# A helical minibinder against BamE

One arginine stands out in this site on outer membrane protein assembly factor BamE from *Acinetobacter chinensis*: it projects from a helix, while its neighbours come from strands and loops. A 74-residue minibinder lies across this surface.

Target sequence: MKSIMVLLLTMGLSGCVLSPTGTVSGSASRYETNRDQMSSYVGLSKQELTAKLGNPDKRGTIRSNSEIWIFEKQNPFTIVGCSYAFQIDDGVVVKWGQKGCPIRDNKKDYKQVPKSTPVPEPTLDIFNLPEMKYN

Starting binder: SEEELKILKRKLKELERREKRIESRKYIVVQMIKNTKSSSDKKKLKKILKELFIELDKVNLKIFKTENDIYDLQ

Computed backbone of the complex, before any changes:
Amino acid sequence: MKSIMVLLLTMGLSGCVLSPTGTVSGSASRYETNRDQMSSYVGLSKQELTAKLGNPDKRGTIRSNSEIWIFEKQNPFTIVGCSYAFQIDDGVVVKWGQKGCPIRDNKKDYKQVPKSTPVPEPTLDIFNLPEMKYN
Amino acid sequence: SEEELKILKRKLKELERREKRIESRKYIVVQMIKNTKSSSDKKKLKKILKELFIELDKVNLKIFKTENDIYDLQ
Repeated sequence: MKSIMVLLLTMGLSGCVLSPTGTVSGSASRYETNRDQMSSYVGLSKQELTAKLGNPDKRGTIRSNSEIWIFEKQNPFTIVGCSYAFQIDDGVVVKWGQKGCPIRDNKKDYKQVPKSTPVPEPTLDIFNLPEMKYN
Repeated sequence: SEEELKILKRKLKELERREKRIESRKYIVVQMIKNTKSSSDKKKLKKILKELFIELDKVNLKIFKTENDIYDLQ
């Protein structure tokens, strides 16, 4: 009795990642989303962003050394297309926004990330972009 | 549990119907904007379209959360 109780408590208290019962889904992950991907582009250079998304459909300057790049995504299965926007300061992506874009494309295999990682919120309000001079 | 799974699958179906309805309404509003000559009427329609995009975004996040809850039970 006491030896069994000590053994069970020791297994629990040892803090080792125990596998007698296997991992319960309490440490479950979630699928990565398109928002995770867009958020991960913050910190990229223009060249790196172009490598990920191609050339923007629209671009404009909002002030010295700051510009907005807009990518229009048309999908024959969506009735209205979607847009992503990036603010680029001194050649580095600092903010991202989106309008009408799906959380995930098709049944594409997204990798998993920790469930504690919140789905990122846009940091650029695509509905209220700063005034731009198109280039 | 099987009961939780049934509830979540029903919720997902309702959300997916709402998503499709919003997409259809966006299409209709876009067509109305294209066919409207009055700038004040276009402005009103563009405000409606913005609201549809915002509502769609909320529904899509709920769909994603519900799908993950279903996945966690399987």

All structures and binding outcomes here are computed, not measured. Below, BamE residues are marked "target", and all others belong to the binder.

The arginine, target R35, initially forms a salt bridge with D57 on the binder's second helix. Along that helix, K50 and F53 meet target F127, while F64 rests among target R30, Y31, T33, I103, R104 and V119. The first helix touches target I79 and V80. Each trial modifies the running best, and substitutions carry forward only when predicted binding improves.

## The surface around target K99 and F127

Is the Y27V/F53H/D69Q variant worth pursuing for binding? No, it is predicted to bind worse than the start. Position 27 trades target I79 for T78, and H53 keeps target K99 and F127 but loses V80 and G100. Position 69 makes no lasting contact either way. Reduced hydrophobic packing may be responsible, though no single substitution can be blamed.

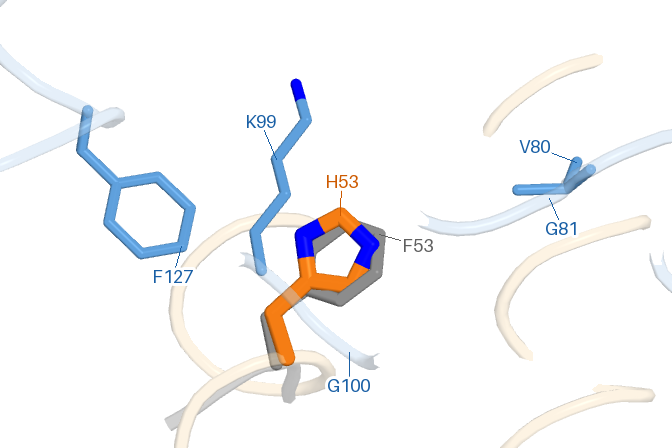
F53H beside target V80, K99, G100 and F127, with the old side chain gray, the new one orange and target residues blue. These views use one predicted model apiece and draw its polar contacts as dashes; only those that persist from model to model count as bonds in the text.

Does K50D bring about stronger binding than that of the running best? Yes, much stronger binding is predicted, and D50 is kept. Both side chains lie against target F127, but D57 now gains a backbone hydrogen bond to target R35 and contact with target K99. Replacing a positive charge with a negative one near that lysine may let the helix settle more favorably.

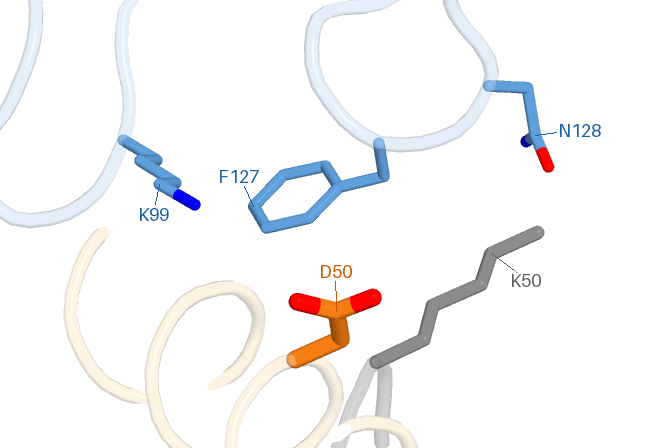
K50D with target K99, F127 and N128.

Quick sanity check on L5Y/F53E: gain, loss, or wash? A predicted loss. Position 5, on the first helix, stays off the target. E53 retains only target F127, giving up target V80, K99 and G100, and V30, L56 and D57 lose packing too. L61 gains target I103, but a carboxylate is probably costly to bury at position 53.

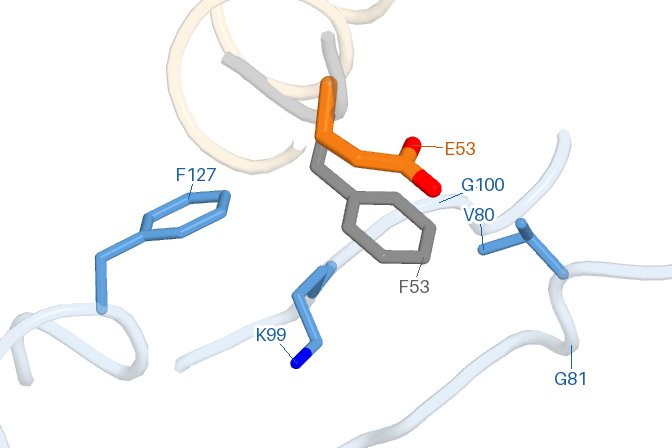
F53E with target V80, K99, G100 and F127.

## Target R30, C101 and the binder's outer surface

Is R25E/F64Y worth pursuing? Yes, it is predicted to bind better, and both substitutions carry forward. Y64 preserves the ring's packing against target R30, T33, I103 and V119, and adds hydrogen bonds to target R30 and the backbone of target Y31. Position 25, on the first helix, has no stable partner, so the new hydroxyl is the likelier cause, although it is not tested alone.

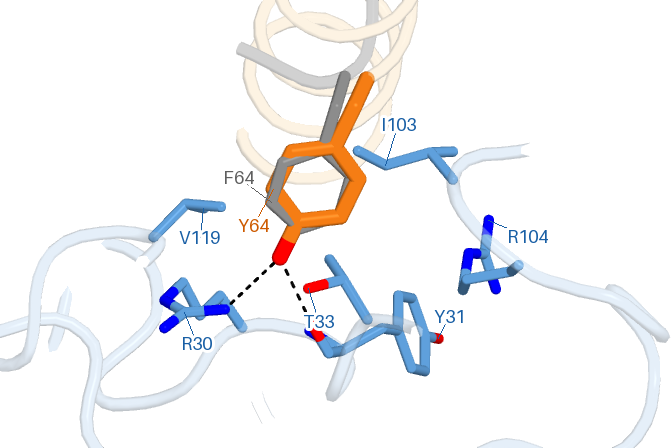
F64Y among target R30, Y31, T33, I103 and V119.

Does N60H strengthen binding? No, predicted binding roughly matches the running best, so N60 stays. On the second helix, the asparagine only grazes target R35, C101, P102 and I103, whereas histidine hydrogen-bonds to the backbone of target C101. Other contacts come and go, and losses such as D57's backbone bond to target R35 may cancel the benefit.

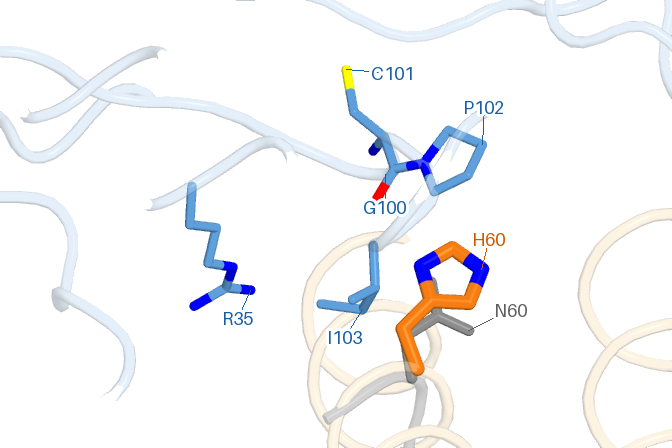
N60H near target R35, C101, P102 and I103.

A quick check on I7E: gain, loss, or wash? A wash, by prediction. Neither isoleucine nor glutamate at this first-helix position holds a contact with BamE, which plausibly explains why such different chemistry matters so little.

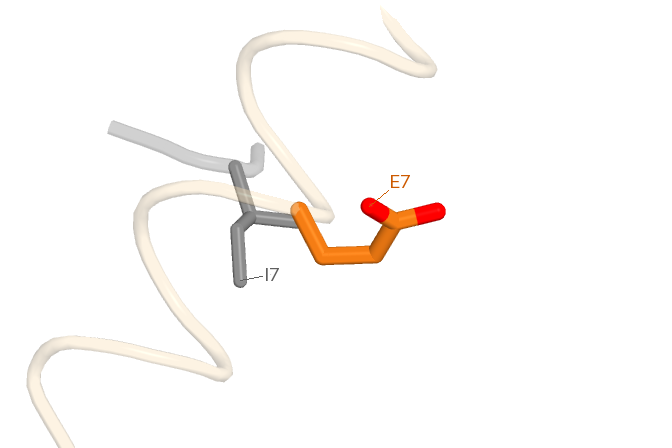
I7E, with no target residue close enough to be drawn.

## The second helix and its neighbours

Is V30F/L49Y/D57Y worth pursuing for binding? No, it is predicted to bind far worse. The variant cannot be placed reliably, so its contacts are unknown. In the running best, V30 touches target I79 and V80, and L49 has no steady partner. D57 hydrogen-bonds to target R35, Q98 and G100 while resting against target K99. Bulky rings may disrupt these close fits.

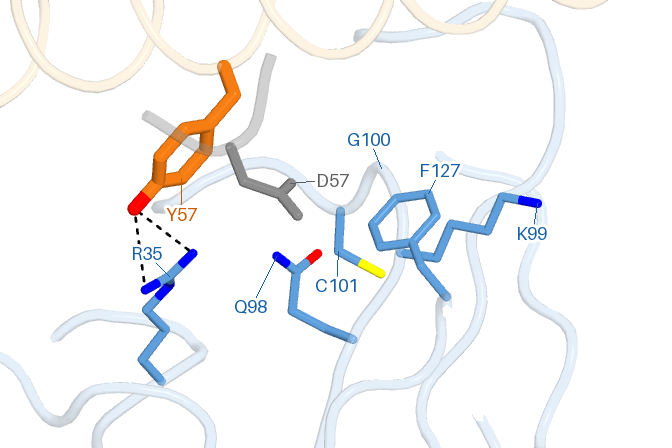
D57Y with target R35, Q98, K99 and G100.

Does K26R/D57G/L61K improve on the running best? No, modelled binding weakens sharply, and no dependable bound arrangement emerges. Beforehand, K26 touches target V80 and L61 touches target V119. Glycine removes the D57 side chain and tends to loosen helices, while K61 puts charge at a hydrophobic contact. Either could contribute, as could R26.

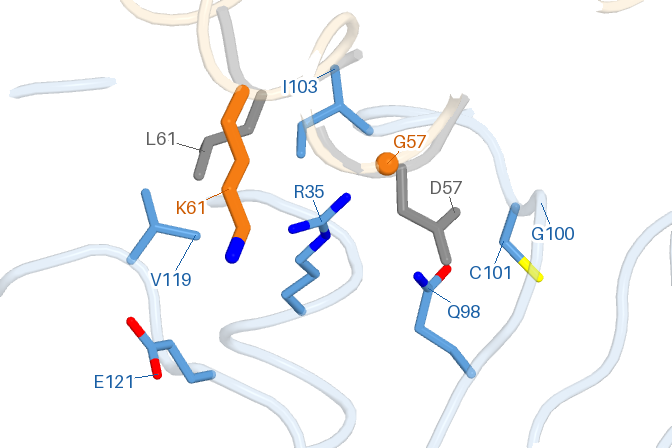
D57G/L61K laid onto the earlier design's pose, near target R35, Q98, I103 and V119.

Is F53V a gain, a loss, or a wash? A computed wash, so F53 remains. Valine still reaches target K99 and F127, although it lets go of target G100, as does L56. A smaller hydrophobic side chain apparently suffices here, and the aromatic ring is dispensable.

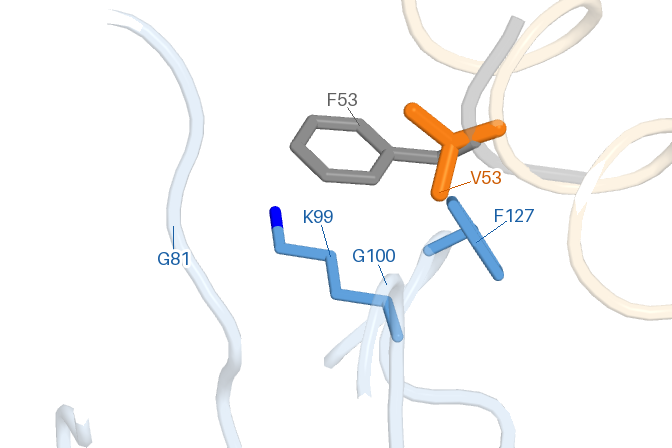
F53V beside target K99, G100 and F127.

Is F53K/D57N/L61M worth taking further? No, its predicted binding is far worse. Its placement is too uncertain to assign contacts. Lysine brings positive charge to where F53 meets target K99, asparagine neutralizes D57 near target R35, and methionine replaces the leucine against target V119. An unfavorable charge balance is plausible, but the effects cannot be separated.

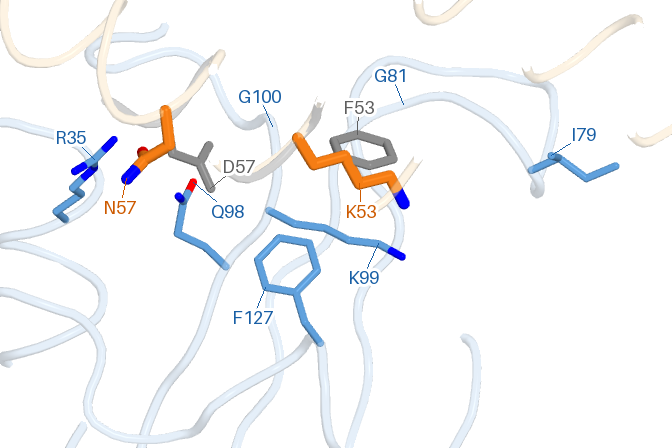
F53K/D57N laid onto the earlier design's pose, near target R35, Q98, K99 and F127.

Does D57H/N60V/N68Y bring about stronger binding? No, predicted binding falls steeply, with no trustworthy pose to inspect. In the running best, N60 has only glancing contacts and N68 just brushes target R30. D57 has much more to lose, making its replacement the leading suspect.

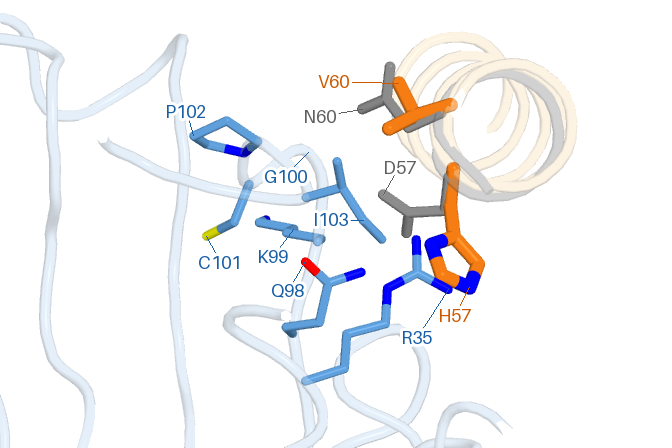
D57H/N60V laid onto the earlier design's pose, near target R35, Q98, C101 and I103.

Quick check on F53Q/L61V: gain, loss, or wash? A predicted wash, and neither is kept. Q53 lies against target G100 and F127 but leaves target K99, while position 61 shifts from target V119 to R35. At least in this pairing, position 53 accepts a neutral polar side chain, which suggests that charge is the difficulty with the similarly shaped glutamate.

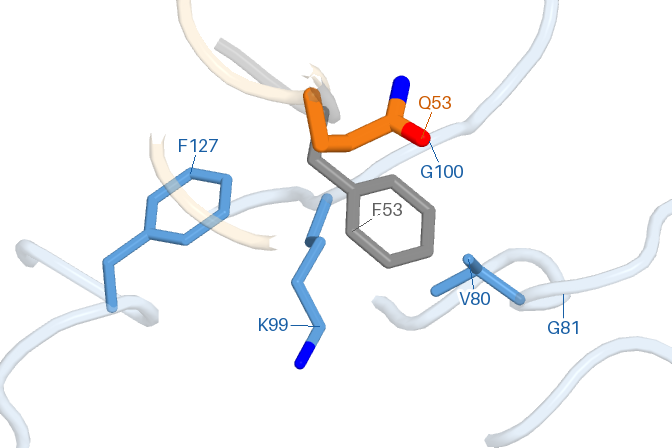
F53Q with target K99, G100 and F127.

Is E67Q worth pursuing? Not for binding, which is predicted to be about unchanged. E67 only skims target R104, and glutamine makes no persistent contact. Opposite charges that meet so loosely seem to contribute little.

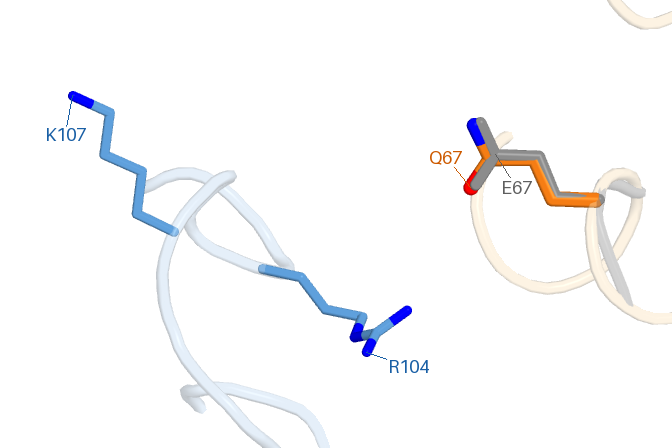
E67Q near target R104 and K107.

Does D57H alone give stronger binding than the running best? No, computed binding is far weaker. H57 hydrogen-bonds to target R35 but loses the bonds to target Q98 and the G100 backbone, along with packing on target K99. New contacts elsewhere, including N68 and Y71 with target Y31, do not compensate. This trial isolates position 57, where a compact carboxylate appears to suit the hydrogen-bond donors and positive charges around it.

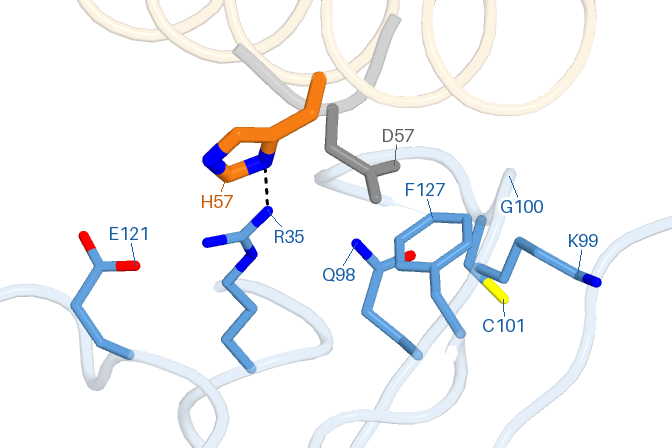
D57H among target R35, Q98, K99 and G100.

And the reversal D50K: gain, loss, or wash? A predicted loss. Lysine still touches target F127, but I54 loses that ring and L56 loses target G100. D57 regains its salt bridge with target R35 while giving up the backbone hydrogen bond. Position 50 thus seems to influence how the surrounding helix sits, and an added salt bridge does not guarantee improvement.

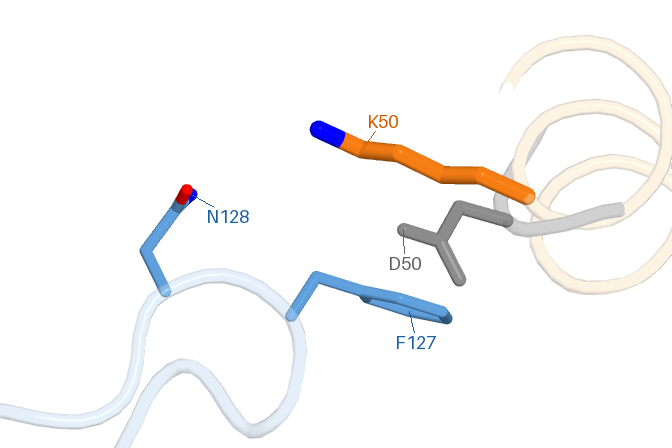
D50K beside target F127 and N128.

## Along the target's loops

Is T36S/N60H/K65Y worth pursuing for binding? Yes, it is predicted to bind better and becomes the running best. K65 has no stable partner, whereas Y65 lies against target V119 and hydrogen-bonds to its backbone. H60 again bonds to the backbone of target C101, and position 36, in the binder's loop, stays out of contact. Since N60H alone changes little, Y65 is the likeliest contributor, possibly in cooperation with H60.

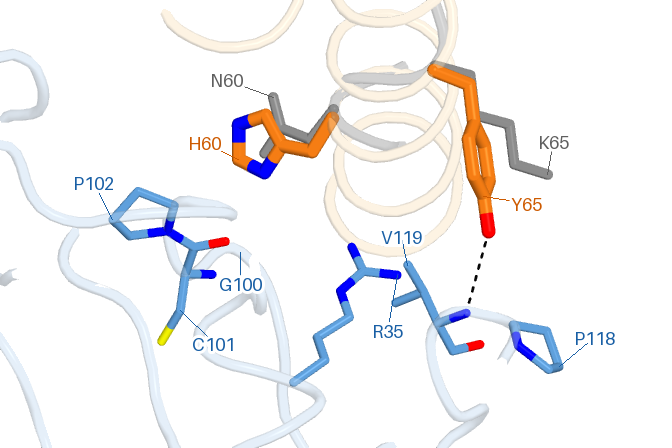
N60H/K65Y with target C101, P102, P118 and V119.

Does D57N/H60E/Y71L strengthen binding? No, it is expected to weaken greatly. N57 keeps hydrogen bonds to target R35 and Q98 but loses target K99 and the G100 backbone. E60 forfeits the bond to target C101, and L71 loses the tyrosine's contact with target G26. Asparagine seems an incomplete substitute for aspartate, although all three changes may share the cost.

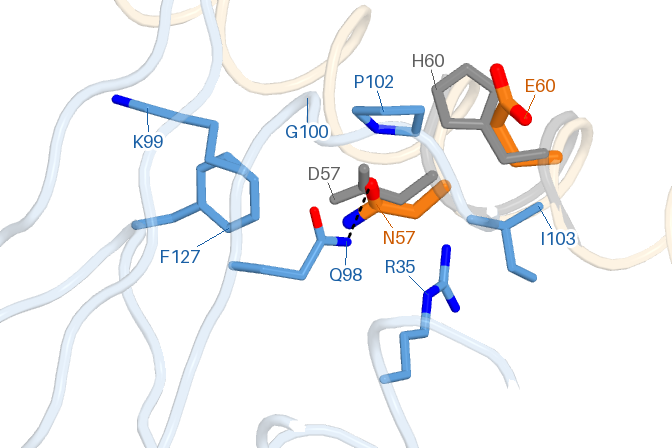
D57N/H60E near target R35, Q98, K99, G100 and I103.

Quick sanity check on I54M: gain, loss, or wash? A modelled wash, so I54 stays. Both hydrophobic side chains reach target F127 from the second helix and appear to serve equally well. D72 loses its contact with target S27 at no evident cost.

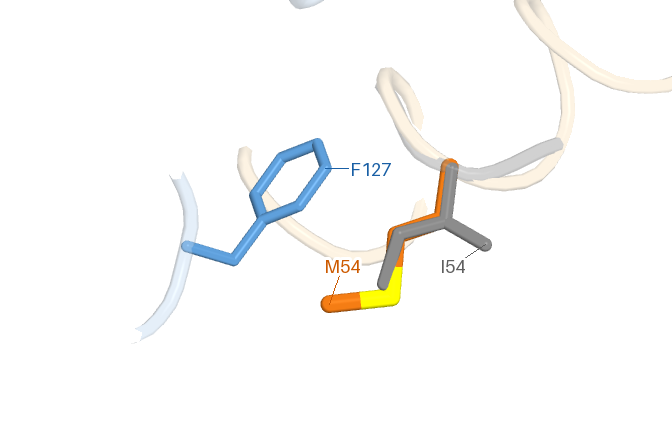
I54M beside target F127.

Is Y64W worth pursuing? No, it is predicted to bind worse. Tryptophan keeps target T33 and I103 and leans on target Y31 and R104, but leaves target R30 and V119. The tyrosine's hydrogen bonds disappear too. A larger ring apparently cannot make up for a well-placed hydroxyl.

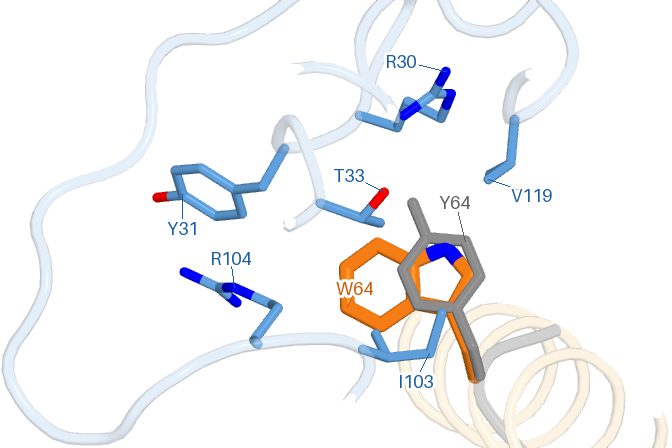
Y64W among target R30, Y31, T33, I103, R104 and V119.

## The whole interface

The best design overall carries R25E/T36S/K50D/N60H/F64Y/K65Y. It is predicted to bind far better than the start, with a confidently modelled interface.

Final binder: SEEELKILKRKLKELERREKRIESEKYIVVQMIKNSKSSSDKKKLKKILDELFIELDKVHLKIYYTENDIYDLQ

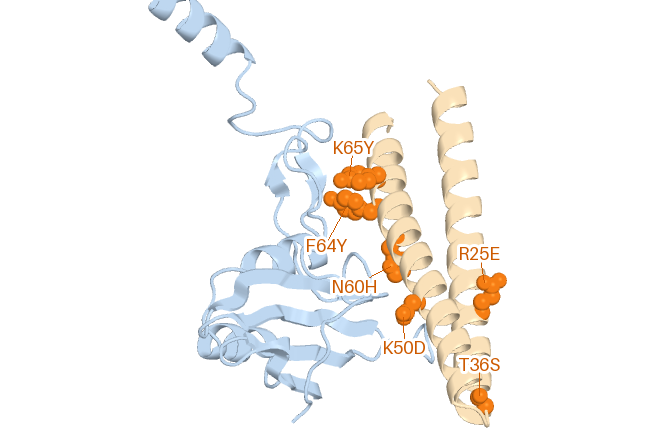
The final complex, with the target pale blue, the binder pale orange and side chains that differ from the start as orange spheres.

The predictions favor a second helix anchored by aspartate at 57, facing target R35, Q98, K99 and G100, with aspartate in preference to lysine at 50. They favor tyrosine at 64, combining ring packing with hydrogen bonds to target R30 and Y31. Tyrosine at 65 and histidine at 60 reach the backbone of target V119 and C101, though their benefit appears only within a combined change. E25 and S36 are carried along without evidence of a contribution.

The supporting contacts allow more freedom. Position 53 accepts phenylalanine or valine, or glutamine when paired with V61, and position 54 accepts isoleucine or methionine. K26, Y27 and V30 cover target I79 and V80, but their individual preferences remain unresolved.

Above all, the predictions argue against replacing D57, since every variant that does so fares far worse. They also disfavor lysine at 50, tryptophan at 64 and, less certainly, a charged side chain at 53.